Scientist: The target is a response regulator from Robinsoniella, possibly just one domain of it, and the binder is a nanobody. Numbering runs sequentially along each chain.

Target: MNIMVVDSNQQHLDDLVAKIQLVFTNDTVVSFTDPLLAVKYAHNSRVDQLFTEVLMRRIDGFMLVSRVRKCNPQANVIFVTENDRYIREATAICADGYLIKPISIKKLEGCMEWQPYTY

Starting nanobody: DVQLVESGGGLVQPGGSLRLSCVASGFTLDGFLMGWVRQAPGKGLEWVSEIWGGEKRGYADSVKGRFAISRDNAKNTLYLQMNRLKPEDTAVYYCARGELIDDEVAYAGQGTQVTVSS

A model of the two together, with the target as the first chain:
Amino acid sequence: MNIMVVDSNQQHLDDLVAKIQLVFTNDTVVSFTDPLLAVKYAHNSRVDQLFTEVLMRRIDGFMLVSRVRKCNPQANVIFVTENDRYIREATAICADGYLIKPISIKKLEGCMEWQPYTY
Amino acid sequence: DVQLVESGGGLVQPGGSLRLSCVASGFTLDGFLMGWVRQAPGKGLEWVSEIWGGEKRGYADSVKGRFAISRDNAKNTLYLQMNRLKPEDTAVYYCARGELIDDEVAYAGQGTQVTVSS
């Protein structure tokens, strides 16, 4: 599975990536602090799973999802953010999850429903 | 649903002033990168101004010192005060969420026409 993680806060990004790698041991993980670089990557590479912050400079997480889905319409989308203020917009775009920081491995495992694409 | 509705455009003489308004619904505009872009007749979209983090503001060189971006979070409304208007400011002005990238914004309203003519 190809996993992309985007958060303009480097420390939060590093923490989430480390936890994702503990849960998804056989998956490819790429990460970006710049959401425009993430968009560029998604145009040239498959993205199966996206974890993104909501509030970022340049473009926000909702704009990132919209652009990633243009080339990856099947991508599973999980927001990882500071509070619940954006849950209604996330629901409106059919996000697959919404996690509130700080993230534990247990939260990450629970939100993913570990086997949605394994038959 | 995310909506942005611009108003306040019109016909004005050179040197005049207008105040554009943009009412947001479906989200709280506080926290997001908000801005104004414009499209002159026969031209592409041009970035005009942005506001980020409540206090950080940016302007295109062509409007610095004449335009002022602001917001009222209680009314969920973004503003653009335009002073000392010039004929080259004639355009449709769009309220936008996010940065203008590759002649595109993810969220923009229908726009409001500003015409500067004697």
């Amino acid at each position: 599975m190809n996993i992309m993680v985007v958060d303009s806060n480097q420390q939060h990004l590093d923490d989430l990536v480390a936890k994702i790698q503990l849960v998804f041991t056989n998956d490819t993980v790429v990460s970006f602090t710049d959401p425009l670089l993430a968009v560029k990557y998604a145009h040239n590479s498959r993205v199966d799973q996206l974890f993104t912050e909501v509030l970022m400079r340049r473009i926000d997480g909702f704009m990132l999802v919209s652009r990633v889905r243009k080339c990856n319409p099947q991508a599973n989308v999980i927001f990882v953010t500071e509070n619940d203020r954006y849950i209604r917009e996330a629901t409106a775009i059919c996000a697959d999850g919404y996690l509130i920081k700080p993230i534990s491995i247990k939260k990450l495992e629970g939100c993913m429903e570990w086997q949605p694409y394994t038959y | 649903d995310v909506q942005l509705v611009e108003s306040g455009g019109g016909l004005v003489q050179p040197g005049g002033s207008l105040r554009l308004s943009c009412v947001a619904s479906g989200f709280t505009l506080d926290g997001f990168l908000m801005g104004w872009v414009r499209q002159a007749p026969g031209k592409g979209l041009e970035w005009v101004s942005e506001i980020w983090g409540g206090e950080k503001r940016g302007y295109a060189d062509s409007v610095k010192g004449r335009f002022a971006i602001s917001r009222d979070n209680a009314k969920n409304t973004l503003y653009l005060q335009m002073n000392r208007l010039k004929p080259e400011d004639t355009a449709v002005y769009y309220c936008a969420r996010g940065e203008l990238i590759d002649d595109e914004v993810a969220y923009a309203g229908q726009g409001t026409q500003v015409t500067v003519s004697s």

What does the site look like?

Colleague: A target loop presents R57 and R58 beside a hydrophobic surface that includes L55, F62, M63 and Y86. Target D60 and E89 supply negative charge, while R67, K70 and R85 add more positive charge. All structures and binding effects here are computed, and only experiments could confirm them.

Scientist: The first candidate combines E50A, W52A and I101N. What do those residues touch?

Colleague: Binder E50 forms a salt bridge with target R57, W52 lies against target L55, M56 and R57, and I101 meets target L36 and R67. Predicted affinity falls, so the start remains the current lead. No reliable pose emerges, perhaps because charge pairing and hydrophobic surface go together.

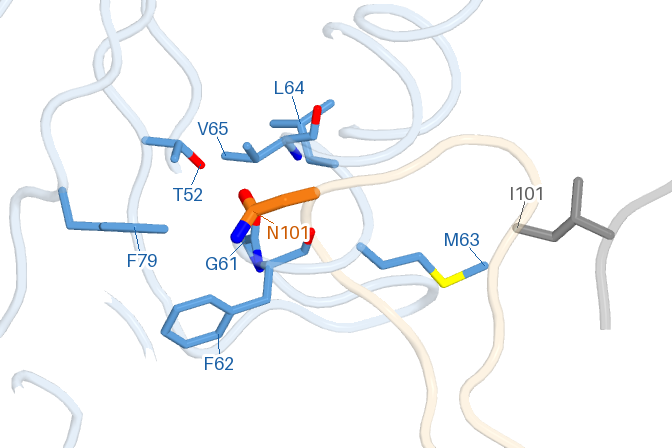
I101N is overlaid on the earlier pose near target F62 and M63, with the old side chain gray, the new one orange and target residues blue. The close-ups each come from a single predicted structure, whose polar contacts are dashed; the description keeps to bonds found in a majority of the models.

Scientist: What about G58D?

Colleague: Binder G58 has no consistent target partner. Predicted affinity is essentially unchanged, and the change is not kept. The aspartate finds no partner either.

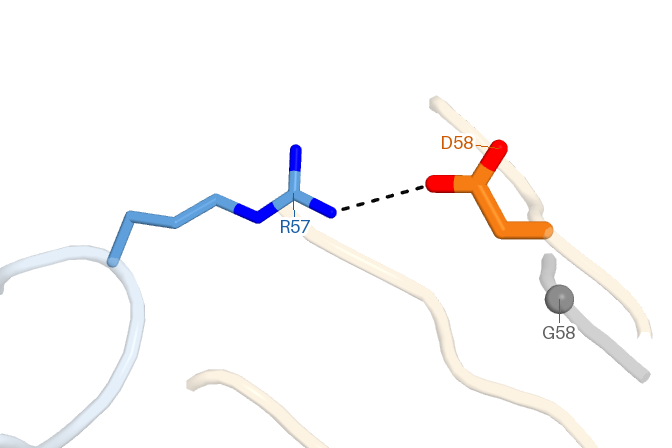
G58D is shown with target R57.

Scientist: And L33T with A106L?

Colleague: Binder L33 rests against target R58, and A106 against target M63. The modelled interface improves, making this the current lead. T33 keeps its contact and adds a hydrogen bond to the target R58 backbone, while L106 reaches target S66 as well as M63. Binder D102 also gains a salt bridge with target R67. Polar anchoring and fuller packing may both help.

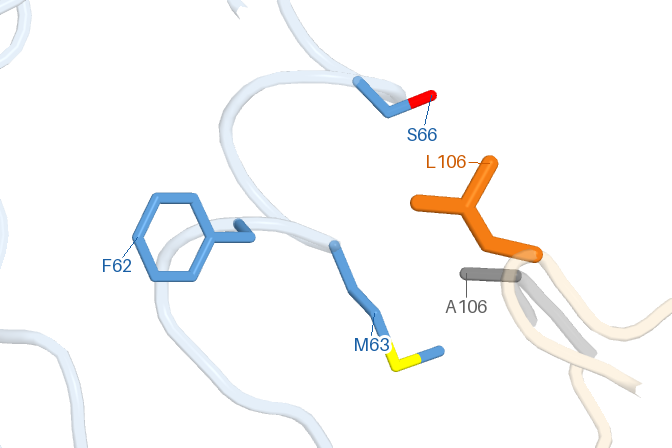
A106L is shown with target F62, M63 and S66.

Scientist: How does I101D fare?

Colleague: Binder I101 sits against target L36, I59 and R67. Predicted affinity falls sharply, and isoleucine stays. The candidate's placement is uncertain, but a charge probably suits those two hydrophobic neighbours poorly, even with an arginine nearby.

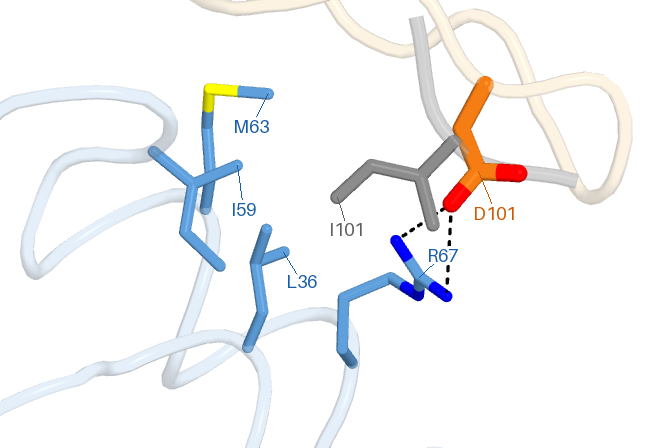
I101D is shown with target L36, I59, M63 and R67.

Scientist: What happens with D102F and Y107R?

Colleague: Binder D102 pairs with target R67, and Y107 hydrogen-bonds to target E89. The modelled interface deteriorates greatly, so neither is kept. There is no dependable pose to inspect, though phenylalanine cannot form the salt bridge, and arginine may not fit where the tyrosine does.

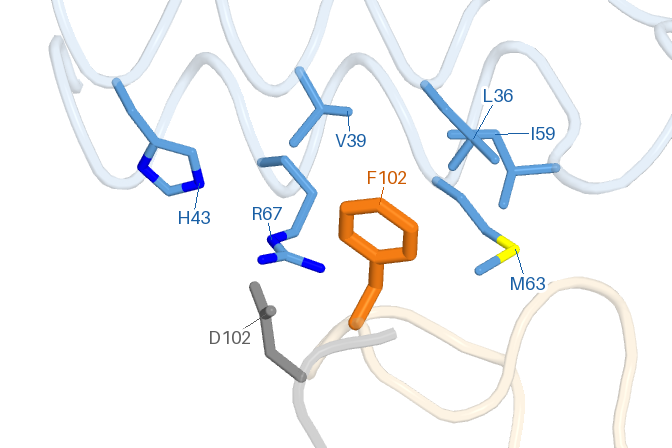
D102F is overlaid on the earlier pose near target L36, V39, H43 and R67.

Scientist: And T33S, E50R and D102E together?

Colleague: Binder T33 bonds to the target R58 backbone, while E50 and D102 pair with target R57 and R67. Predicted affinity falls steeply, and the current lead stands. The geometry is unresolved. Repulsion between the new arginine and target R57 is plausible, but the two milder changes could contribute.

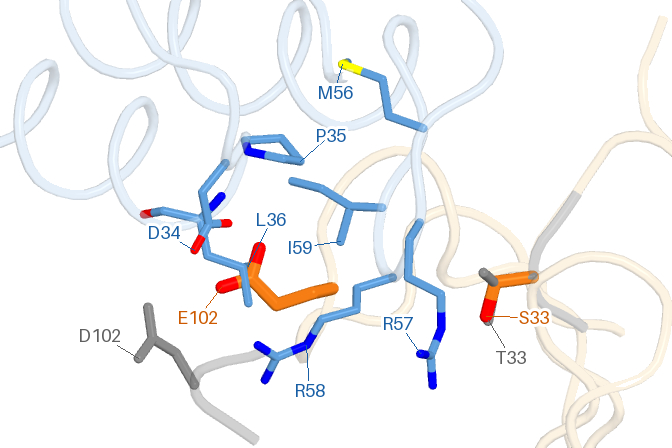
D102E and T33S are overlaid on the earlier pose near target L36, R57 and R58.

Scientist: What about W52Y, G98R and L106A?

Colleague: Binder W52 contacts target R57, G98 grazes target R58 and M63, and L106 meets target M63 and S66. The modelled interface deteriorates severely, and all three are dropped. No clear arrangement emerges. Arginine may crowd the glycine's space beside a positive target loop, while alanine offers less packing surface.

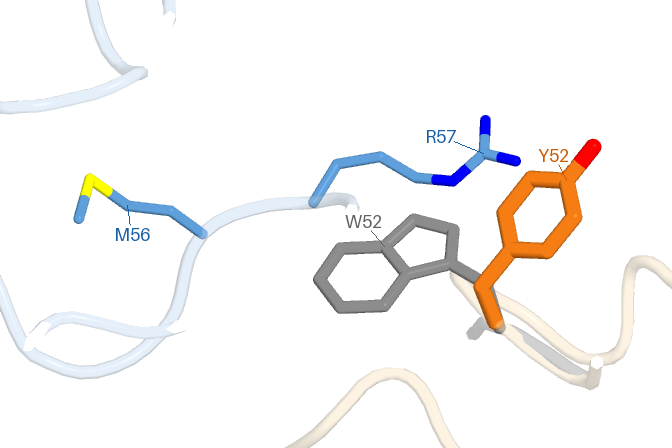
W52Y is overlaid on the earlier pose near target M56 and R57.

Scientist: How do E99R and E104D fare?

Colleague: Binder E99 holds target R58 through packing, a salt bridge and a hydrogen bond between backbones. Binder E104 pairs with target K70. Predicted affinity falls far below the current lead's. The pose is uncertain, but reversing the charge facing target R58 is a likely cost, and the shorter aspartate may reach the lysine less well.

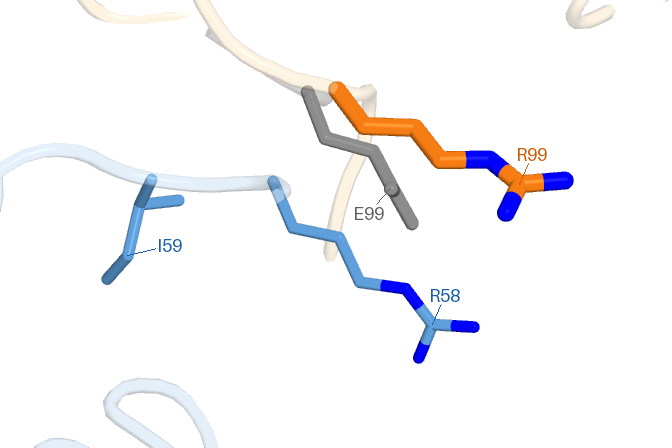
E99R is shown with target R58 and I59.

Scientist: And F27V with Y107H?

Colleague: Binder F27 only brushes target E89, to which Y107 hydrogen-bonds. There is a large fall in predicted affinity, and neither carries forward. Without a trustworthy pose, the cause stays open: histidine may miss the bond, or valine may support the binder's own loop less well.

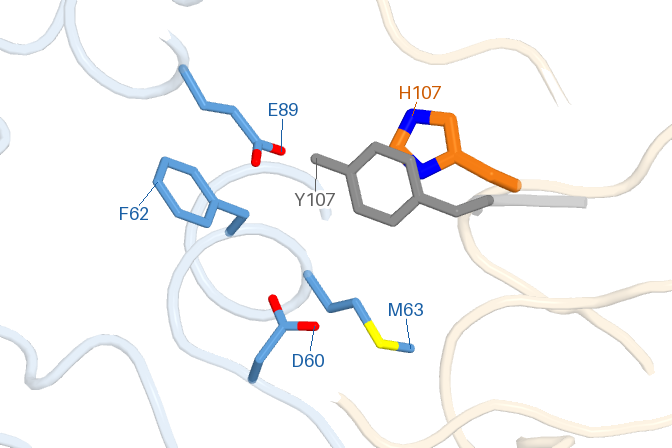
Y107H is shown with target D60, F62, M63 and E89.

Scientist: What does T28P do?

Colleague: Binder T28 makes no lasting contact with the target. Predicted affinity rises, and this candidate becomes the current lead. Proline nestles against target R85 and Y86, and binder D30 gains a salt bridge with that arginine. The ring probably adds packing while restraining the loop in a useful shape.

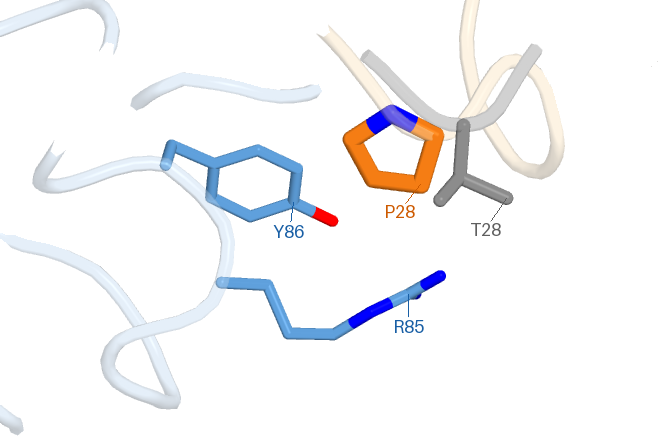
T28P is shown with target R85 and Y86.

Scientist: What about G31T, T33L and I101F?

Colleague: Binder G31 skims target L55, T33 bonds to the target R58 backbone, and I101 now touches target L36, I59 and M63. The modelled interface deteriorates sharply, so the current lead stays. The candidate cannot be placed reliably. Leucine lacks threonine's hydroxyl, and added bulk at any of these positions could crowd the interface.

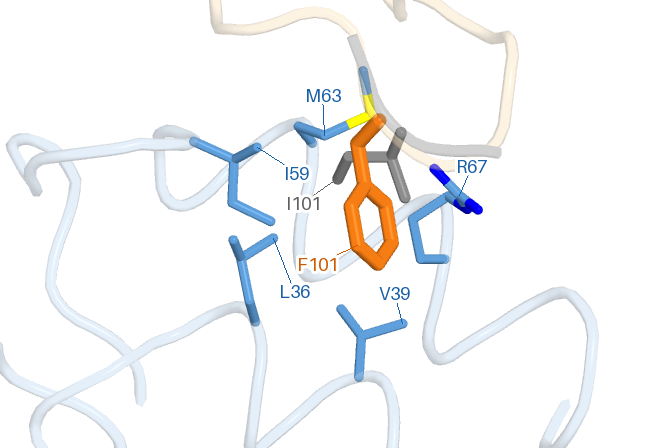
I101F is shown with target L36, V39, I59, M63 and R67.

Scientist: And G98S with E99P?

Colleague: Binder G98 lightly touches target R58 and M63, while E99 grips that arginine by backbone and side chain. Predicted affinity falls steeply, and both are discarded. S98 bonds to the target R58 backbone and contacts target I59 and M63, and binder E104 gains a salt bridge with target R67. But P99, lacking both charge and a backbone NH, has no stable partner, which probably outweighs those gains.

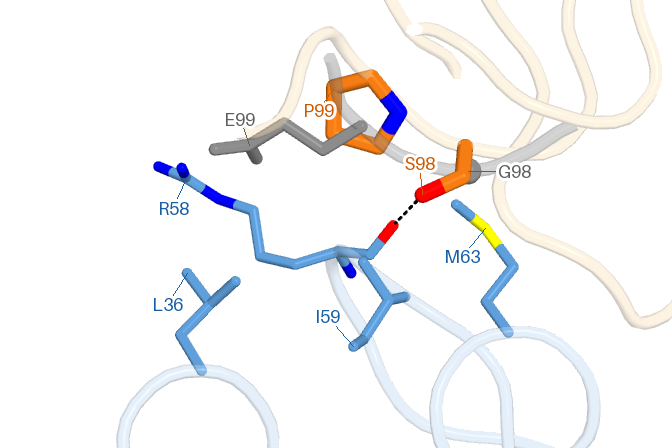
G98S and E99P are shown with target R58, I59 and M63.

Scientist: How about W52Y with G54D?

Colleague: Binder W52 leans on target R57, and G54 has no regular contact. The modelled interface improves, and both join the current lead. Tyrosine preserves the aromatic contact, while D54 adds a salt bridge to the same arginine. That bridge is a plausible source of the gain, though neither change appears alone.

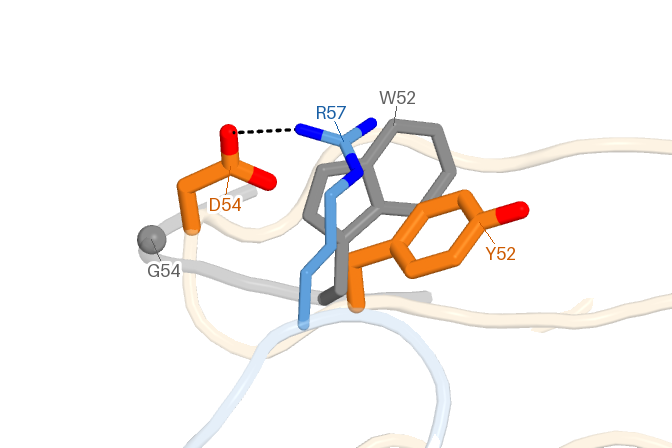
W52Y and G54D are shown with target R57.

Scientist: What happens with L29F, E55G and K56E?

Colleague: Binder L29 and E55 have no persistent target contacts, and K56 just grazes target R57. Predicted affinity rises, so all three carry forward. E56 forms a salt bridge with target R57, while F29 and G55 remain unengaged. Replacing a like charge with an opposite one probably helps, even though binder Y107 loses its packing against target F62 and M63. The other two changes might act through loop shape.

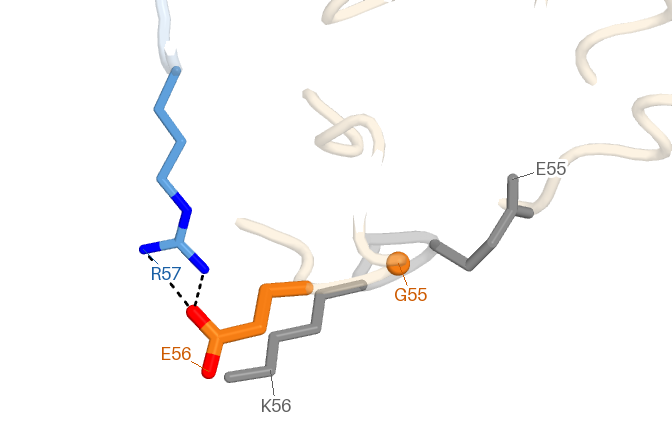
K56E and E55G are shown with target R57.

Scientist: And E99Q with D102F?

Colleague: Binder E99 and D102 form salt bridges with target R58 and R67, respectively. The modelled interface deteriorates greatly, leaving the current lead in place. Q99 instead touches target M63, F102 meets target I93, and binder T33 and Y52 lose their hold on target R58. Removing both charges appears to shift the nanobody's position.

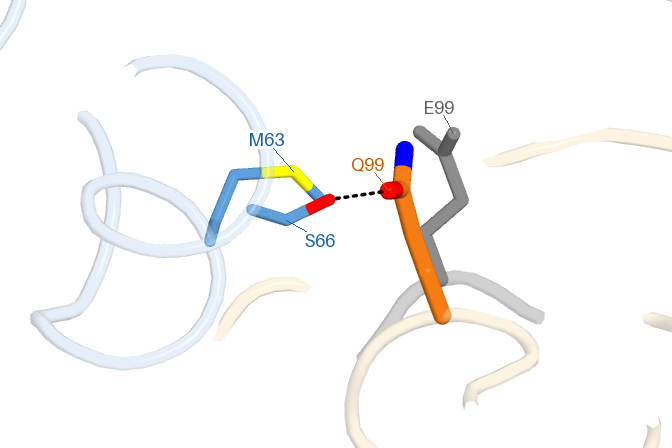
E99Q is shown near target M63 and S66, with the old binder overlaid on the new pose.

Scientist: What does F32N do?

Colleague: Binder F32 lies among target V54, L55, D60 and Y86. Predicted affinity falls sharply, so phenylalanine stays. No convincing pose emerges, and a small polar amide probably cannot replace the ring on this largely hydrophobic patch.

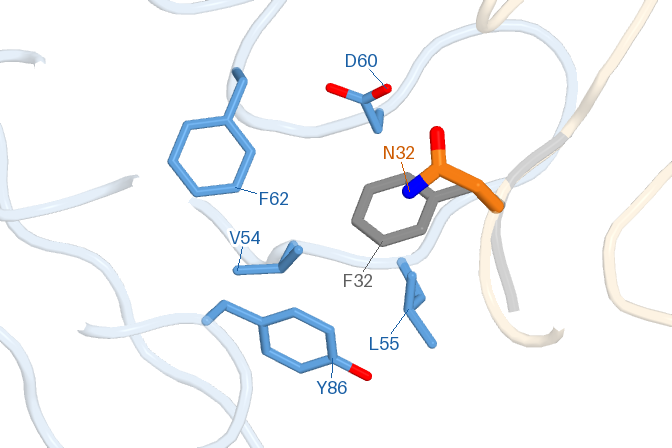
F32N is overlaid on the earlier pose near target V54, L55, D60, F62 and Y86.

Scientist: And D54Y?

Colleague: Binder D54 pairs with target R57. Predicted affinity falls, and aspartate is retained. Tyrosine makes no sustained contact, which suggests that the salt bridge is useful.

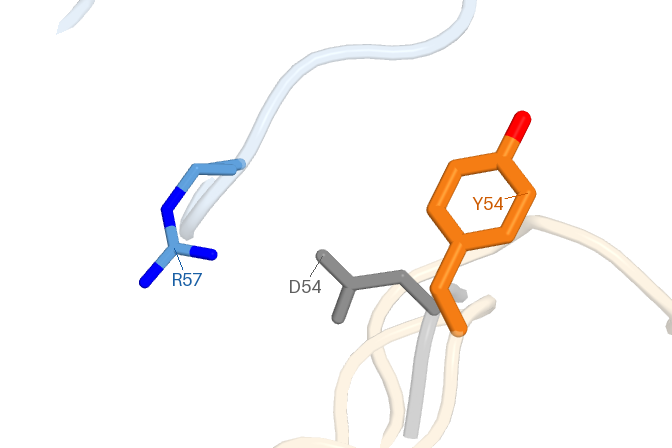
D54Y is shown with target R57.

Scientist: How do T33S and L106P fare?

Colleague: Binder T33 touches target R58 and bonds to its backbone, while L106 covers target F62 and M63. The modelled interface deteriorates, and neither is kept. Serine preserves threonine's contacts, but proline touches only target M63, although binder Y107 regains target F62 and M63. Losing leucine's packing may be the cost, but an effect of serine cannot be excluded.

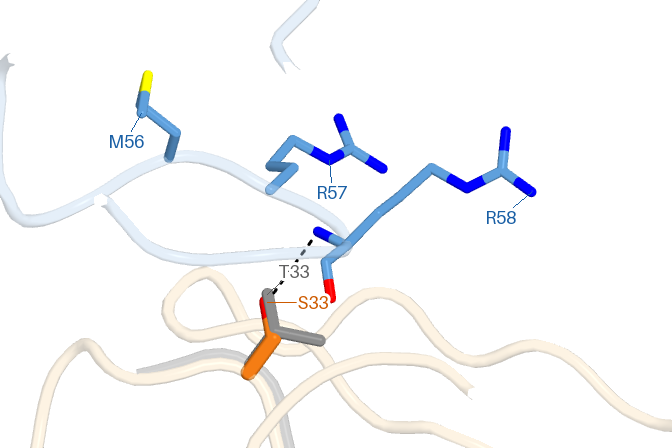
T33S is shown with target M56, R57 and R58.

Scientist: What about T33N with D54E?

Colleague: Binder T33 holds the target R58 backbone, and D54 pairs with target R57. Predicted affinity falls relative to the current lead. E54 keeps the salt bridge, whereas N33 leaves target R58 and bonds to the target M56 backbone. That exchange may be unfavorable, as may glutamate's extra flexibility.

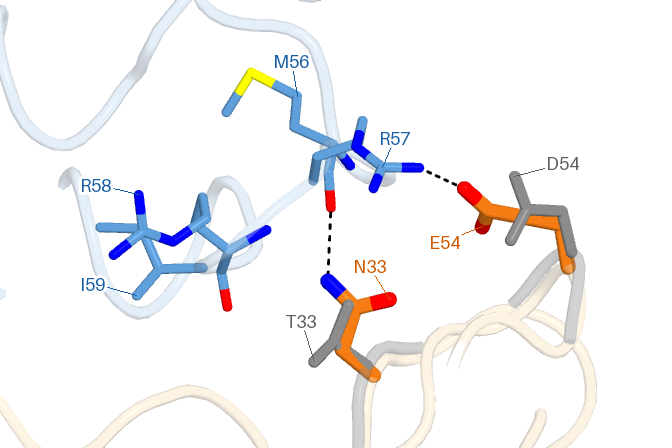
T33N and D54E are shown with target M56, R57, R58 and I59.

Scientist: Which design comes out best overall?

Colleague: The one carrying T28P, L29F, L33T, W52Y, G54D, E55G, K56E and A106L. Its predicted affinity is far above the start's, and its interface is modelled with confidence.

Final sequence: DVQLVESGGGLVQPGGSLRLSCVASGFPFDGFTMGWVRQAPGKGLEWVSEIYGDGERGYADSVKGRFAISRDNAKNTLYLQMNRLKPEDTAVYYCARGELIDDEVLYAGQGTQVTVSS

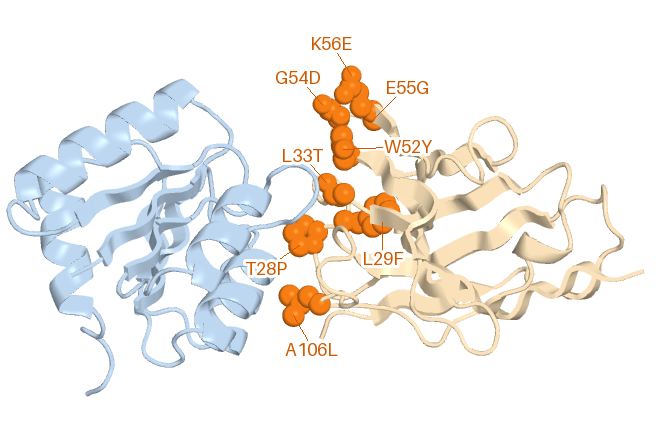
The final complex shows the target in pale blue and the binder in pale orange, with side chains that differ from the start as orange spheres.

Scientist: So what does this target want from a binder?

Colleague: The predictions favor acidic side chains facing its positive residues: binder D54 and E56 at target R57, E99 at target R58, D30 at target R85, D102 at target R67 and E104 at target K70. Conversely, binder R97 pairs with target D60 and E89, and binder Y107 hydrogen-bonds to the latter.

They also favor hydrophobic packing from binder P28, F32, I101 and L106, an aromatic ring at binder position 52 against the target's arginine loop, and threonine at 33 beside that loop's backbone.

The predictions argue against small polar or acidic replacements for binder F32 and I101, and against removing the acid at 54. Candidates that neutralize or reverse other paired acids also fare poorly, though always with several changes at once. An added acid seems to help only where it reaches a positive partner without displacing hydrophobic packing.